# Side-chain swaps in a minibinder against an IrrE N-terminal-like protein

The target is an IrrE N-terminal-like domain-containing protein from Limosilactobacillus.

Target sequence: MDVHNIVKQLNISVHYIDMEKPGYATISADKQLKFVFVSNRYPARVQKVTLIHELEHIAKQSGQTALYNATVSARLKMESEINRCVVYELVDDYIKHTGIEPENINYVDFMQLNYISSDYELVVKKTIKNYK

Starting binder sequence: QKPLSIKELKKILKSLDVFIKEVEQEIAFLKSSGGDNDEAFEEAEEKLKTVEKLFDSFDRILKKKKDDDDDDVEAAIN

Folding the sequences together gives this model.
Amino acid sequence: MDVHNIVKQLNISVHYIDMEKPGYATISADKQLKFVFVSNRYPARVQKVTLIHELEHIAKQSGQTALYNATVSARLKMESEINRCVVYELVDDYIKHTGIEPENINYVDFMQLNYISSDYELVVKKTIKNYK
Amino acid sequence: QKPLSIKELKKILKSLDVFIKEVEQEIAFLKSSGGDNDEAFEEAEEKLKTVEKLFDSFDRILKKKKDDDDDDVEAAIN
């Protein structure tokens, strides 16, 4: 159930690197090694979401049902943690870490990067628009 | 997945190089330890070969992108 324990059991190598793309996953040609690269340019929540997203990618490519189920469970748990106050904090963290001007933030991408359900779309849009 | 930029490829190659060096250190440790570690040593050598091939595949992509850029600059100058 814990994603980190399954990653260790499956010998998936996780690397935090300084890159613009939030994440990237690859599997060696012989399928013996699996790599996840997570950008350290983003807030901690975005890095965690990115890790889970890339692990889902690997799980689909490698037929690892236990990993896939763990990524779904982790996503649902993270979505349940969202409330109005958390959205405000996440927008602030995102702008401060990335340096992206508020008017240039794609709110759909932002919500996906933070596992924010569509129920909070209006709150996200207003928070970004009113950001100081 | 979106294609990797030259800068992103360089960052991934640097990360893989660090991992390769860690595996090389593991191999050196296993050599110095002696004893009944032949299976661990062989596994580490196979891991090194695998990650070196992965590194080479990304390196070829990077070199191809650089060669295309260099050809464009050279052609514009000429």

Every structure and binding outcome described here is a computational prediction rather than a measurement.

## Round 1: Leu4 to Phe

The starting design is the first reference, the best design so far against which a swap is judged. Its Leu4, in the loop before the first helix, rests against target Tyr24. Swapping it for Phe is predicted to be deleterious. The variant has no reliably placed binding pose, so its contacts cannot be read; the rigid ring may be too bulky here.

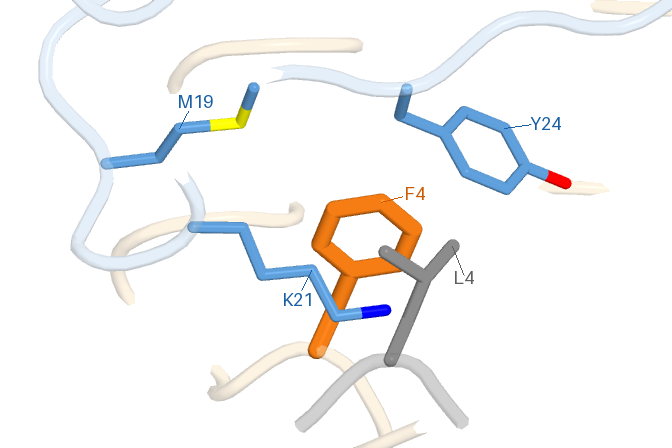
Leu4 to Phe near target Met19, Lys21 and Tyr24, with the old side chain gray, the new one orange and target residues blue. Here and below, any dashes link polar atoms that lie close in one sampled model; only those that persist from model to model count as bonds in the text.

## Round 2: Leu4 to Met

The same binder leucine beside target Tyr24 becomes Met, which is hydrophobic but unbranched. This variant is predicted to bind worse. Its position on the target is again uncertain, suggesting that hydrophobicity alone is not enough and that shape matters.

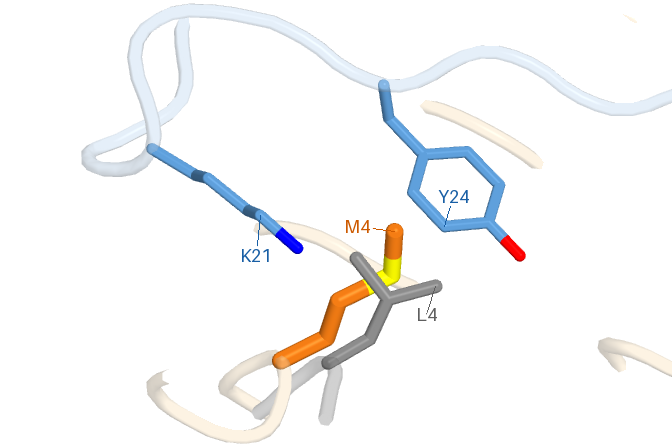
Leu4 to Met beside target Lys21 and Tyr24.

## Round 3: Leu4 to Ile

Binder Leu4, the neighbor of target Tyr24, now gives way to its isomer Ile. The swap is predicted to be neutral, and the reference keeps Leu.

Ile4 preserves the contact with Tyr24, although binder Phe58 loses its own. Binder Lys11 gains a hydrogen bond to the backbone of target Asp18 but approaches the like charge of target Arg41. Taken together, the swaps at position 4 suggest a preference for a compact, branched aliphatic side chain.

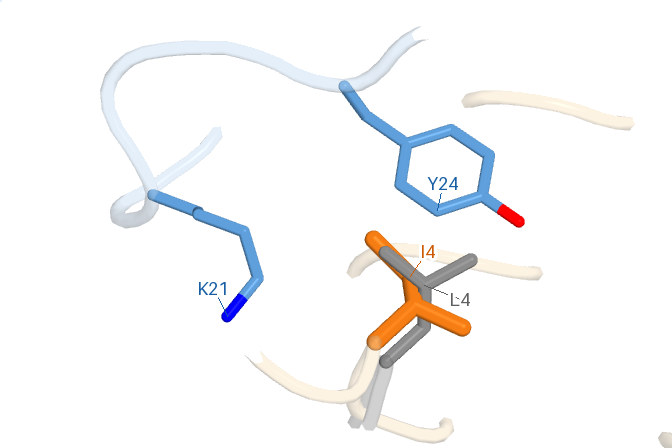
Leu4 to Ile beside target Lys21 and Tyr24.

## Round 4: Glu8 to Trp

Glu8, in the binder's first helix, lies against target loop residues Met19 and Lys21 and hydrogen bonds to the Lys21 backbone. With Trp in its place, predicted binding is worse. No dependable pose emerges. A plausible reason is that the large indole cannot accept hydrogen bonds from backbone amides as a carboxylate can.

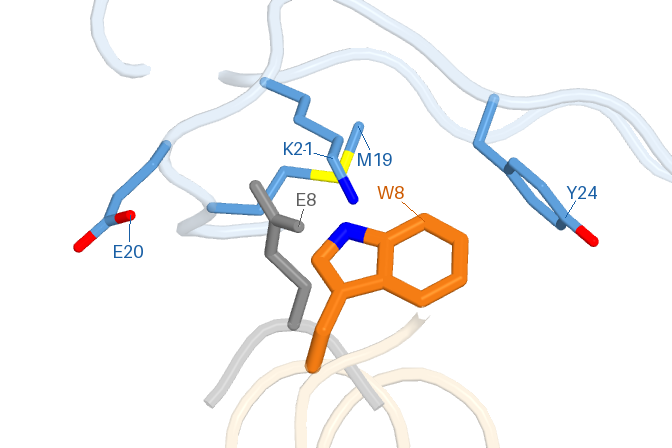
Glu8 to Trp with target Met19, Glu20, Lys21 and Tyr24.

## Round 5: Leu54 to Ile

In the binder's second helix, Leu54 touches Phe35 on a target strand. Changing it to Ile is predicted to be deleterious, and the arrangement of the complex becomes uncertain. Ile branches at the beta carbon, next to the backbone, which may suit both the helix and the packing less well.

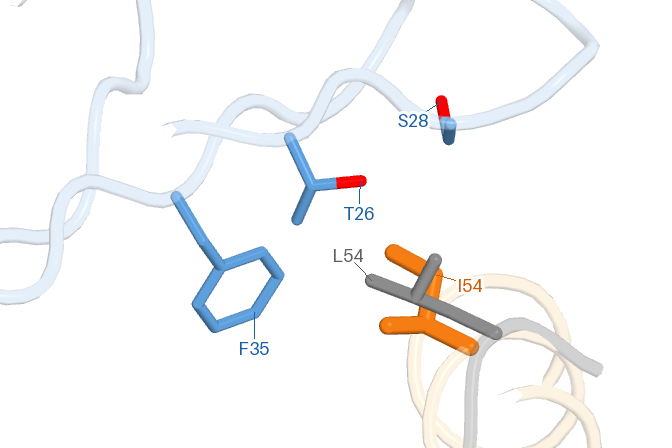
Leu54 to Ile with target Thr26, Ser28 and Phe35.

## Round 6: Leu16 to Glu

Leu16 of the binder's first helix sits against the rings of target Phe35 and Phe37. The Glu variant is predicted to bind worse. It cannot be placed on the target with confidence, probably because covering those rings with a carboxylate would strip water from a charge without offering it a partner.

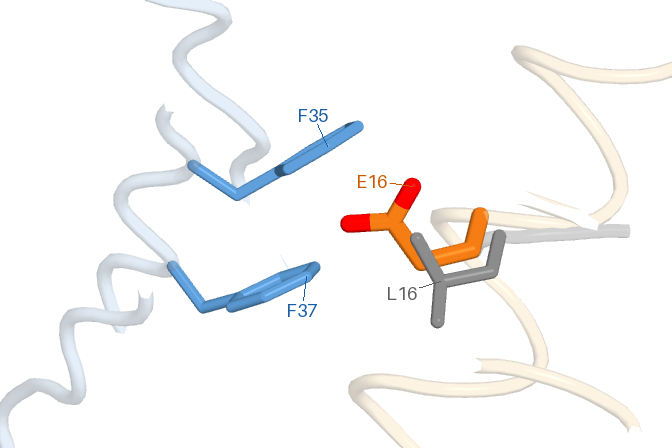
Leu16 to Glu, laid onto the earlier design's pose, with target Phe35 and Phe37.

## Round 7: Thr50 to Ser

Thr50, in the binder's second helix, touches target loop residues Asp30 and Leu33 and hydrogen bonds to Asp30. A swap to Ser removes a methyl group and keeps the hydroxyl. It is predicted to be strongly beneficial, and this design becomes the reference.

Ser50 retains the bond to Asp30 and the contact with Leu33. It no longer packs against Asp30, but now also hydrogen bonds to target Ser28. Losing the methyl may let the hydroxyl settle more comfortably against this polar loop.

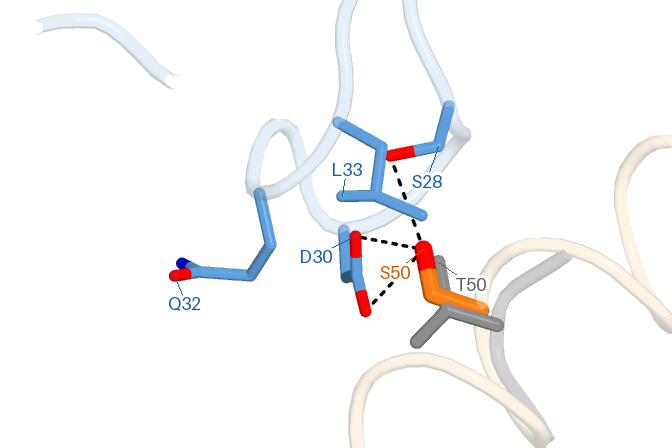
Thr50 to Ser with target Ser28, Asp30, Gln32 and Leu33.

## Round 8: Leu54 to Ile

In the new reference, binder Leu54 touches target Thr26 as well as Phe35. Here the swap to Ile is predicted to be strongly deleterious.

Ile54 keeps Phe35 but trades Thr26 for target Ser28. Binder Ser50 loses its bond to Ser28, and binder Ser15 its contact with target Phe37, while binder Lys2 gains a backbone hydrogen bond to target Lys21. The altered branching may crowd the region around Ser28 and shift the binder.

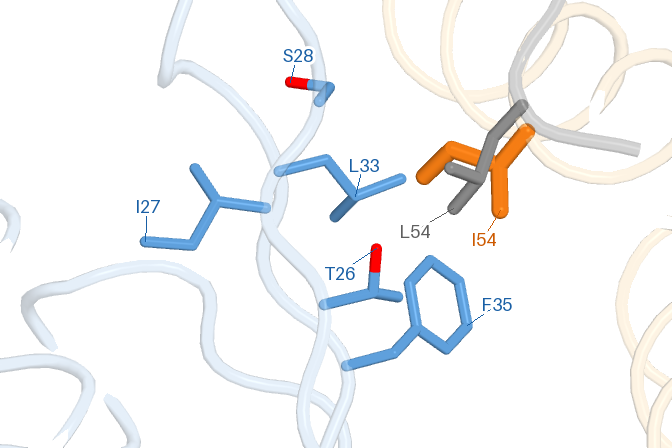
Leu54 to Ile among target Thr26, Ile27, Ser28, Leu33 and Phe35.

## Round 9: Phe19 to Val

Phe19, on the binder's first helix, meets target strand residues His15 and Phe35. Shortened to Val, it gives a design predicted to bind much worse.

Val19 hardly reaches either partner. Binder Val51 also parts from Phe35, and binder Ser50 loses its bond to target Ser28. The aromatic ring appears to fill a space that Val cannot span, supporting nearby contacts as it does so.

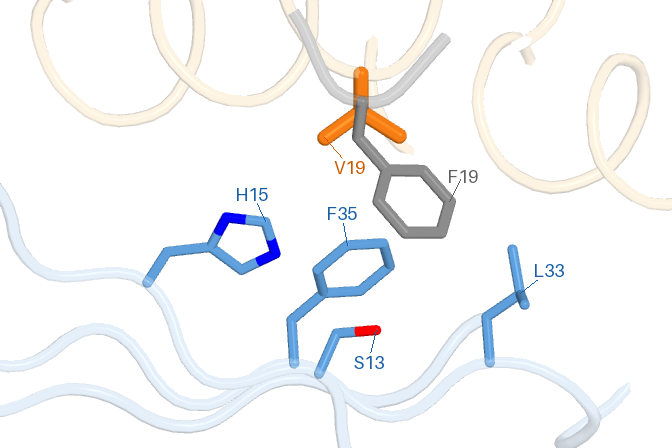
Phe19 to Val with target Ser13, His15, Leu33 and Phe35.

## Round 10: Phe58 to Asp

Phe58 of the binder's second helix covers target strand residues Tyr24 and Thr26. Putting Asp there is predicted to be strongly deleterious, and leaves no trustworthy pose. As at binder position 16, the likely cost is lost nonpolar packing combined with a charge that is hard to bury.

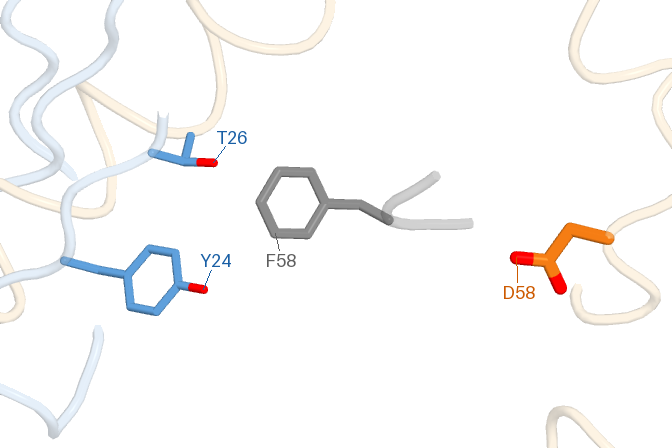
Phe58 to Asp, laid onto the earlier design's pose, with target Tyr24 and Thr26.

## Round 11: Ile12 to Met

Ile12, in the binder's first helix, contacts target Tyr24 and Phe37. With the longer Met, the design is predicted to bind far worse.

Met12 keeps both partners and also reaches target Ile17 and Met19. Elsewhere, however, binder Ser15 parts from Phe37, binder Phe58 from Tyr24, and binder Ser50 loses its bond to target Ser28. The longer side chain may prop the helices away from the surface, so that a local gain costs the interface as a whole.

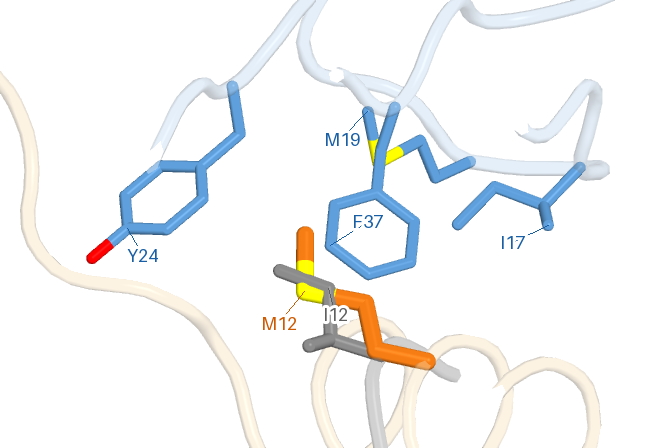
Ile12 to Met among target Ile17, Met19, Tyr24 and Phe37.

## Round 12: Glu8 to Ala

Binder Glu8, still touching target Met19 and Lys21 and bonded to the Lys21 backbone, is trimmed to Ala. The predicted effect is strongly deleterious, with no well-defined pose. Since both a large and a small replacement fare poorly, the missing carboxylate is a likelier cause than size alone.

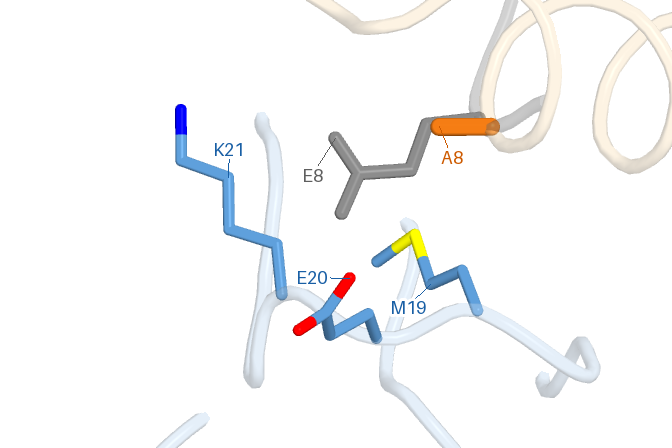
Glu8 to Ala beside target Met19, Glu20 and Lys21.

## Round 13: Pro3 to Trp

Pro3, in the binder's opening loop, makes a backbone hydrogen bond to target Lys21. A Trp here is predicted to make binding much worse. Trp3 only grazes Lys21, and the bond is gone. Proline restricts the backbone, so it may hold the loop in a shape that presents its carbonyl to the target.

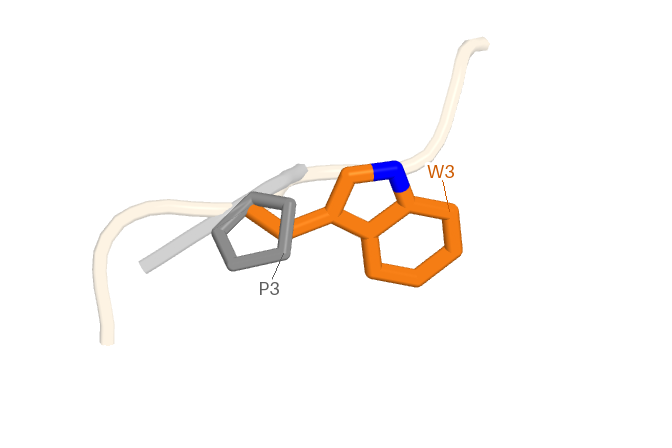
Pro3 to Trp, with no target residue close enough to be drawn.

## Round 14: Ser15 to Leu

Ser15 of the binder's first helix hydrogen bonds to target His15 and touches target Phe37. The swap to Leu is predicted to be strongly deleterious.

Leu15 still meets Phe37 but has no hydroxyl for the histidine. Binder Phe19 also loses His15, and binder Val51 loses target Phe35. Even among aromatic neighbors, a small polar residue seems preferable when it has a bonding partner.

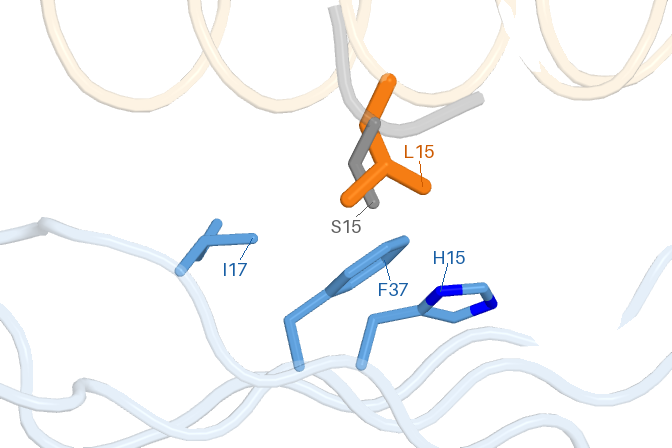
Ser15 to Leu with target His15, Ile17 and Phe37.

## Round 15: Lys53 to Gly

Lys53, in the binder's second helix, has no persistent contact with the target. Its Gly variant is predicted to bind worse.

Gly53 makes no lasting contact either, yet binder Ser15 leaves target Phe37 and binder Ser50 loses its bond to target Ser28. The effect is presumably indirect: glycine's flexibility tends to destabilize helices, and this helix carries several interface residues.

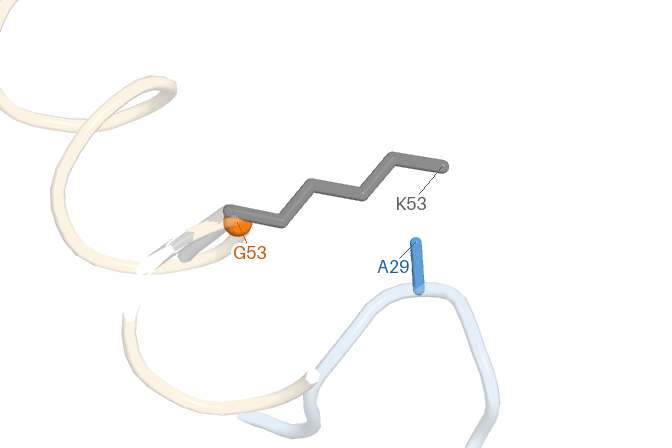
Lys53 to Gly near target Ala29.

## Round 16: Glu8 to Asp

Binder Glu8, which leans on target Met19 and Lys21 and bonds to the Lys21 backbone, becomes Asp, with the same charge on a shorter side chain. The swap is predicted to be beneficial. The reference now carries both Asp8 and Ser50.

Asp8 lies against target Met19 and Glu20 and hydrogen bonds to the backbones of Glu20 and Lys21. Binder Ile12 gains contact with Met19, while binder Leu4 loses contact with Lys21. The shorter reach probably fits the carboxylate to the loop backbone well enough to outweigh the nearby negative charge of Glu20.

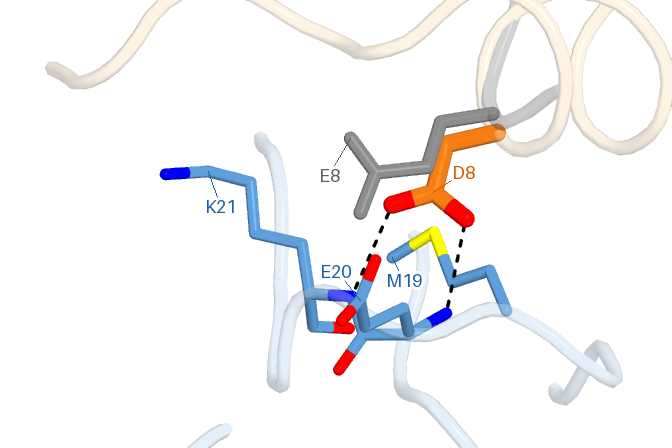
Glu8 to Asp beside target Met19, Glu20 and Lys21.

## Round 17: Leu54 to Ile

With Asp8 in place, binder Leu54 still touches target Thr26 and Phe35, and is again swapped for Ile. The variant is predicted to bind worse.

As in round 8, Ile54 exchanges Thr26 for target Ser28, binder Ser50 loses its bond to Ser28, and binder Ser15 leaves target Phe37. A penalty in every background tested suggests that this site depends on leucine's shape.

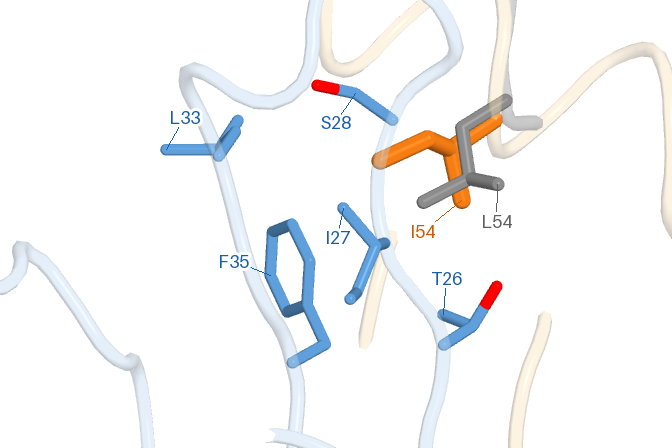
Leu54 to Ile among target Thr26, Ile27, Ser28, Leu33 and Phe35.

## Round 18: Lys47 to Arg

Lys47 of the binder's second helix rests on target Leu33. Exchanging it for Arg is predicted to be neutral, so the reference keeps Lys.

Arg47 also touches Leu33, plausibly through its similar aliphatic stem. Binder Ser50 loses its bond to target Ser28 without evident cost, a warning that this bond alone is unlikely to explain the outcomes of earlier rounds.

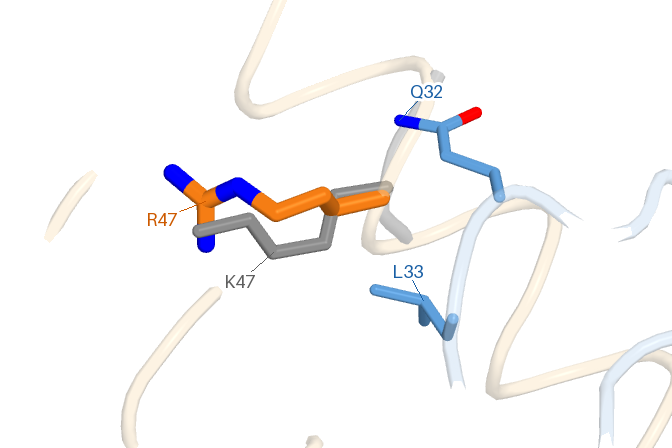
Lys47 to Arg beside target Gln32 and Leu33.

## Round 19: Lys47 to Pro

The same binder lysine, lying against target Leu33, becomes Pro. This swap is predicted to be strongly deleterious.

Pro47 still touches Leu33, and the only new feature is that binder Lys11 nears the positive charge of target Arg41. These contacts do not readily explain so large an effect. Proline lacks a backbone amide hydrogen and may distort the second helix.

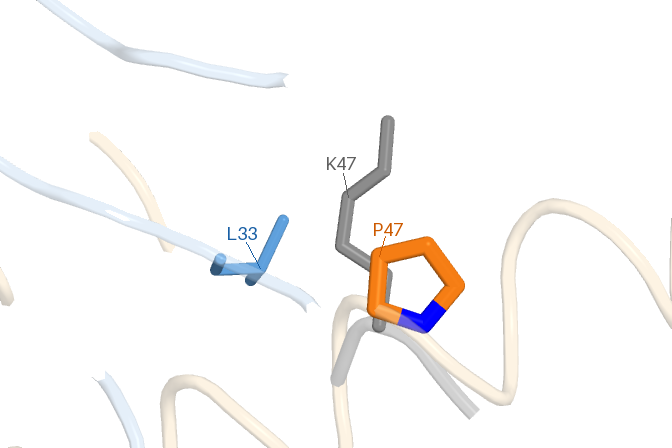
Lys47 to Pro beside target Leu33.

## What this target wants from a binder

The best design is the reference from round 16, which combines Thr50 to Ser with Glu8 to Asp. It is predicted to bind far better than the starting design, and its interface is modelled with confidence.

Final binder sequence: QKPLSIKDLKKILKSLDVFIKEVEQEIAFLKSSGGDNDEAFEEAEEKLKSVEKLFDSFDRILKKKKDDDDDDVEAAIN

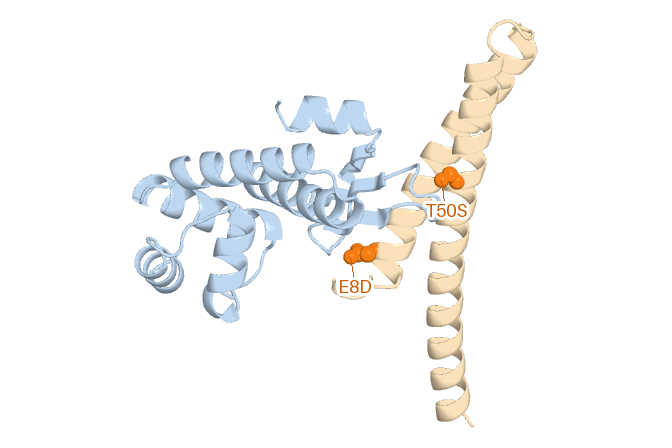
The whole final complex, with the target pale blue, the binder pale orange and the side chains that differ from the start as orange spheres.

The predictions favor a closely fitted hydrophobic face over the target's strands, especially Tyr24, Phe35 and Phe37. On the binder, this means Leu or Ile at position 4, aliphatic Ile12, Leu16, Val51 and Leu54, and aromatic Phe19 and Phe58.

Around that face, they favor short polar side chains: binder Asp8 for the backbone of target Glu20 and Lys21, binder Ser15 for target His15, and binder Ser50 for target Ser28 and Asp30. Either Lys or Arg at binder position 47 suits target Leu33. Binder Lys11 forms a salt bridge with target Asp18, although neither it nor Val51 is tested by a swap.

The predictions argue against placing acidic residues on the aromatic patch, shrinking binder Phe19, or removing the carboxylate at binder position 8. They also disfavor Trp in place of binder Pro3, and Pro47 or Gly53 in the second helix. Even conservative swaps, such as Met at binder position 4 or 12 and Ile at 54, are predicted to weaken binding, so side-chain shape needs as much care as chemical class.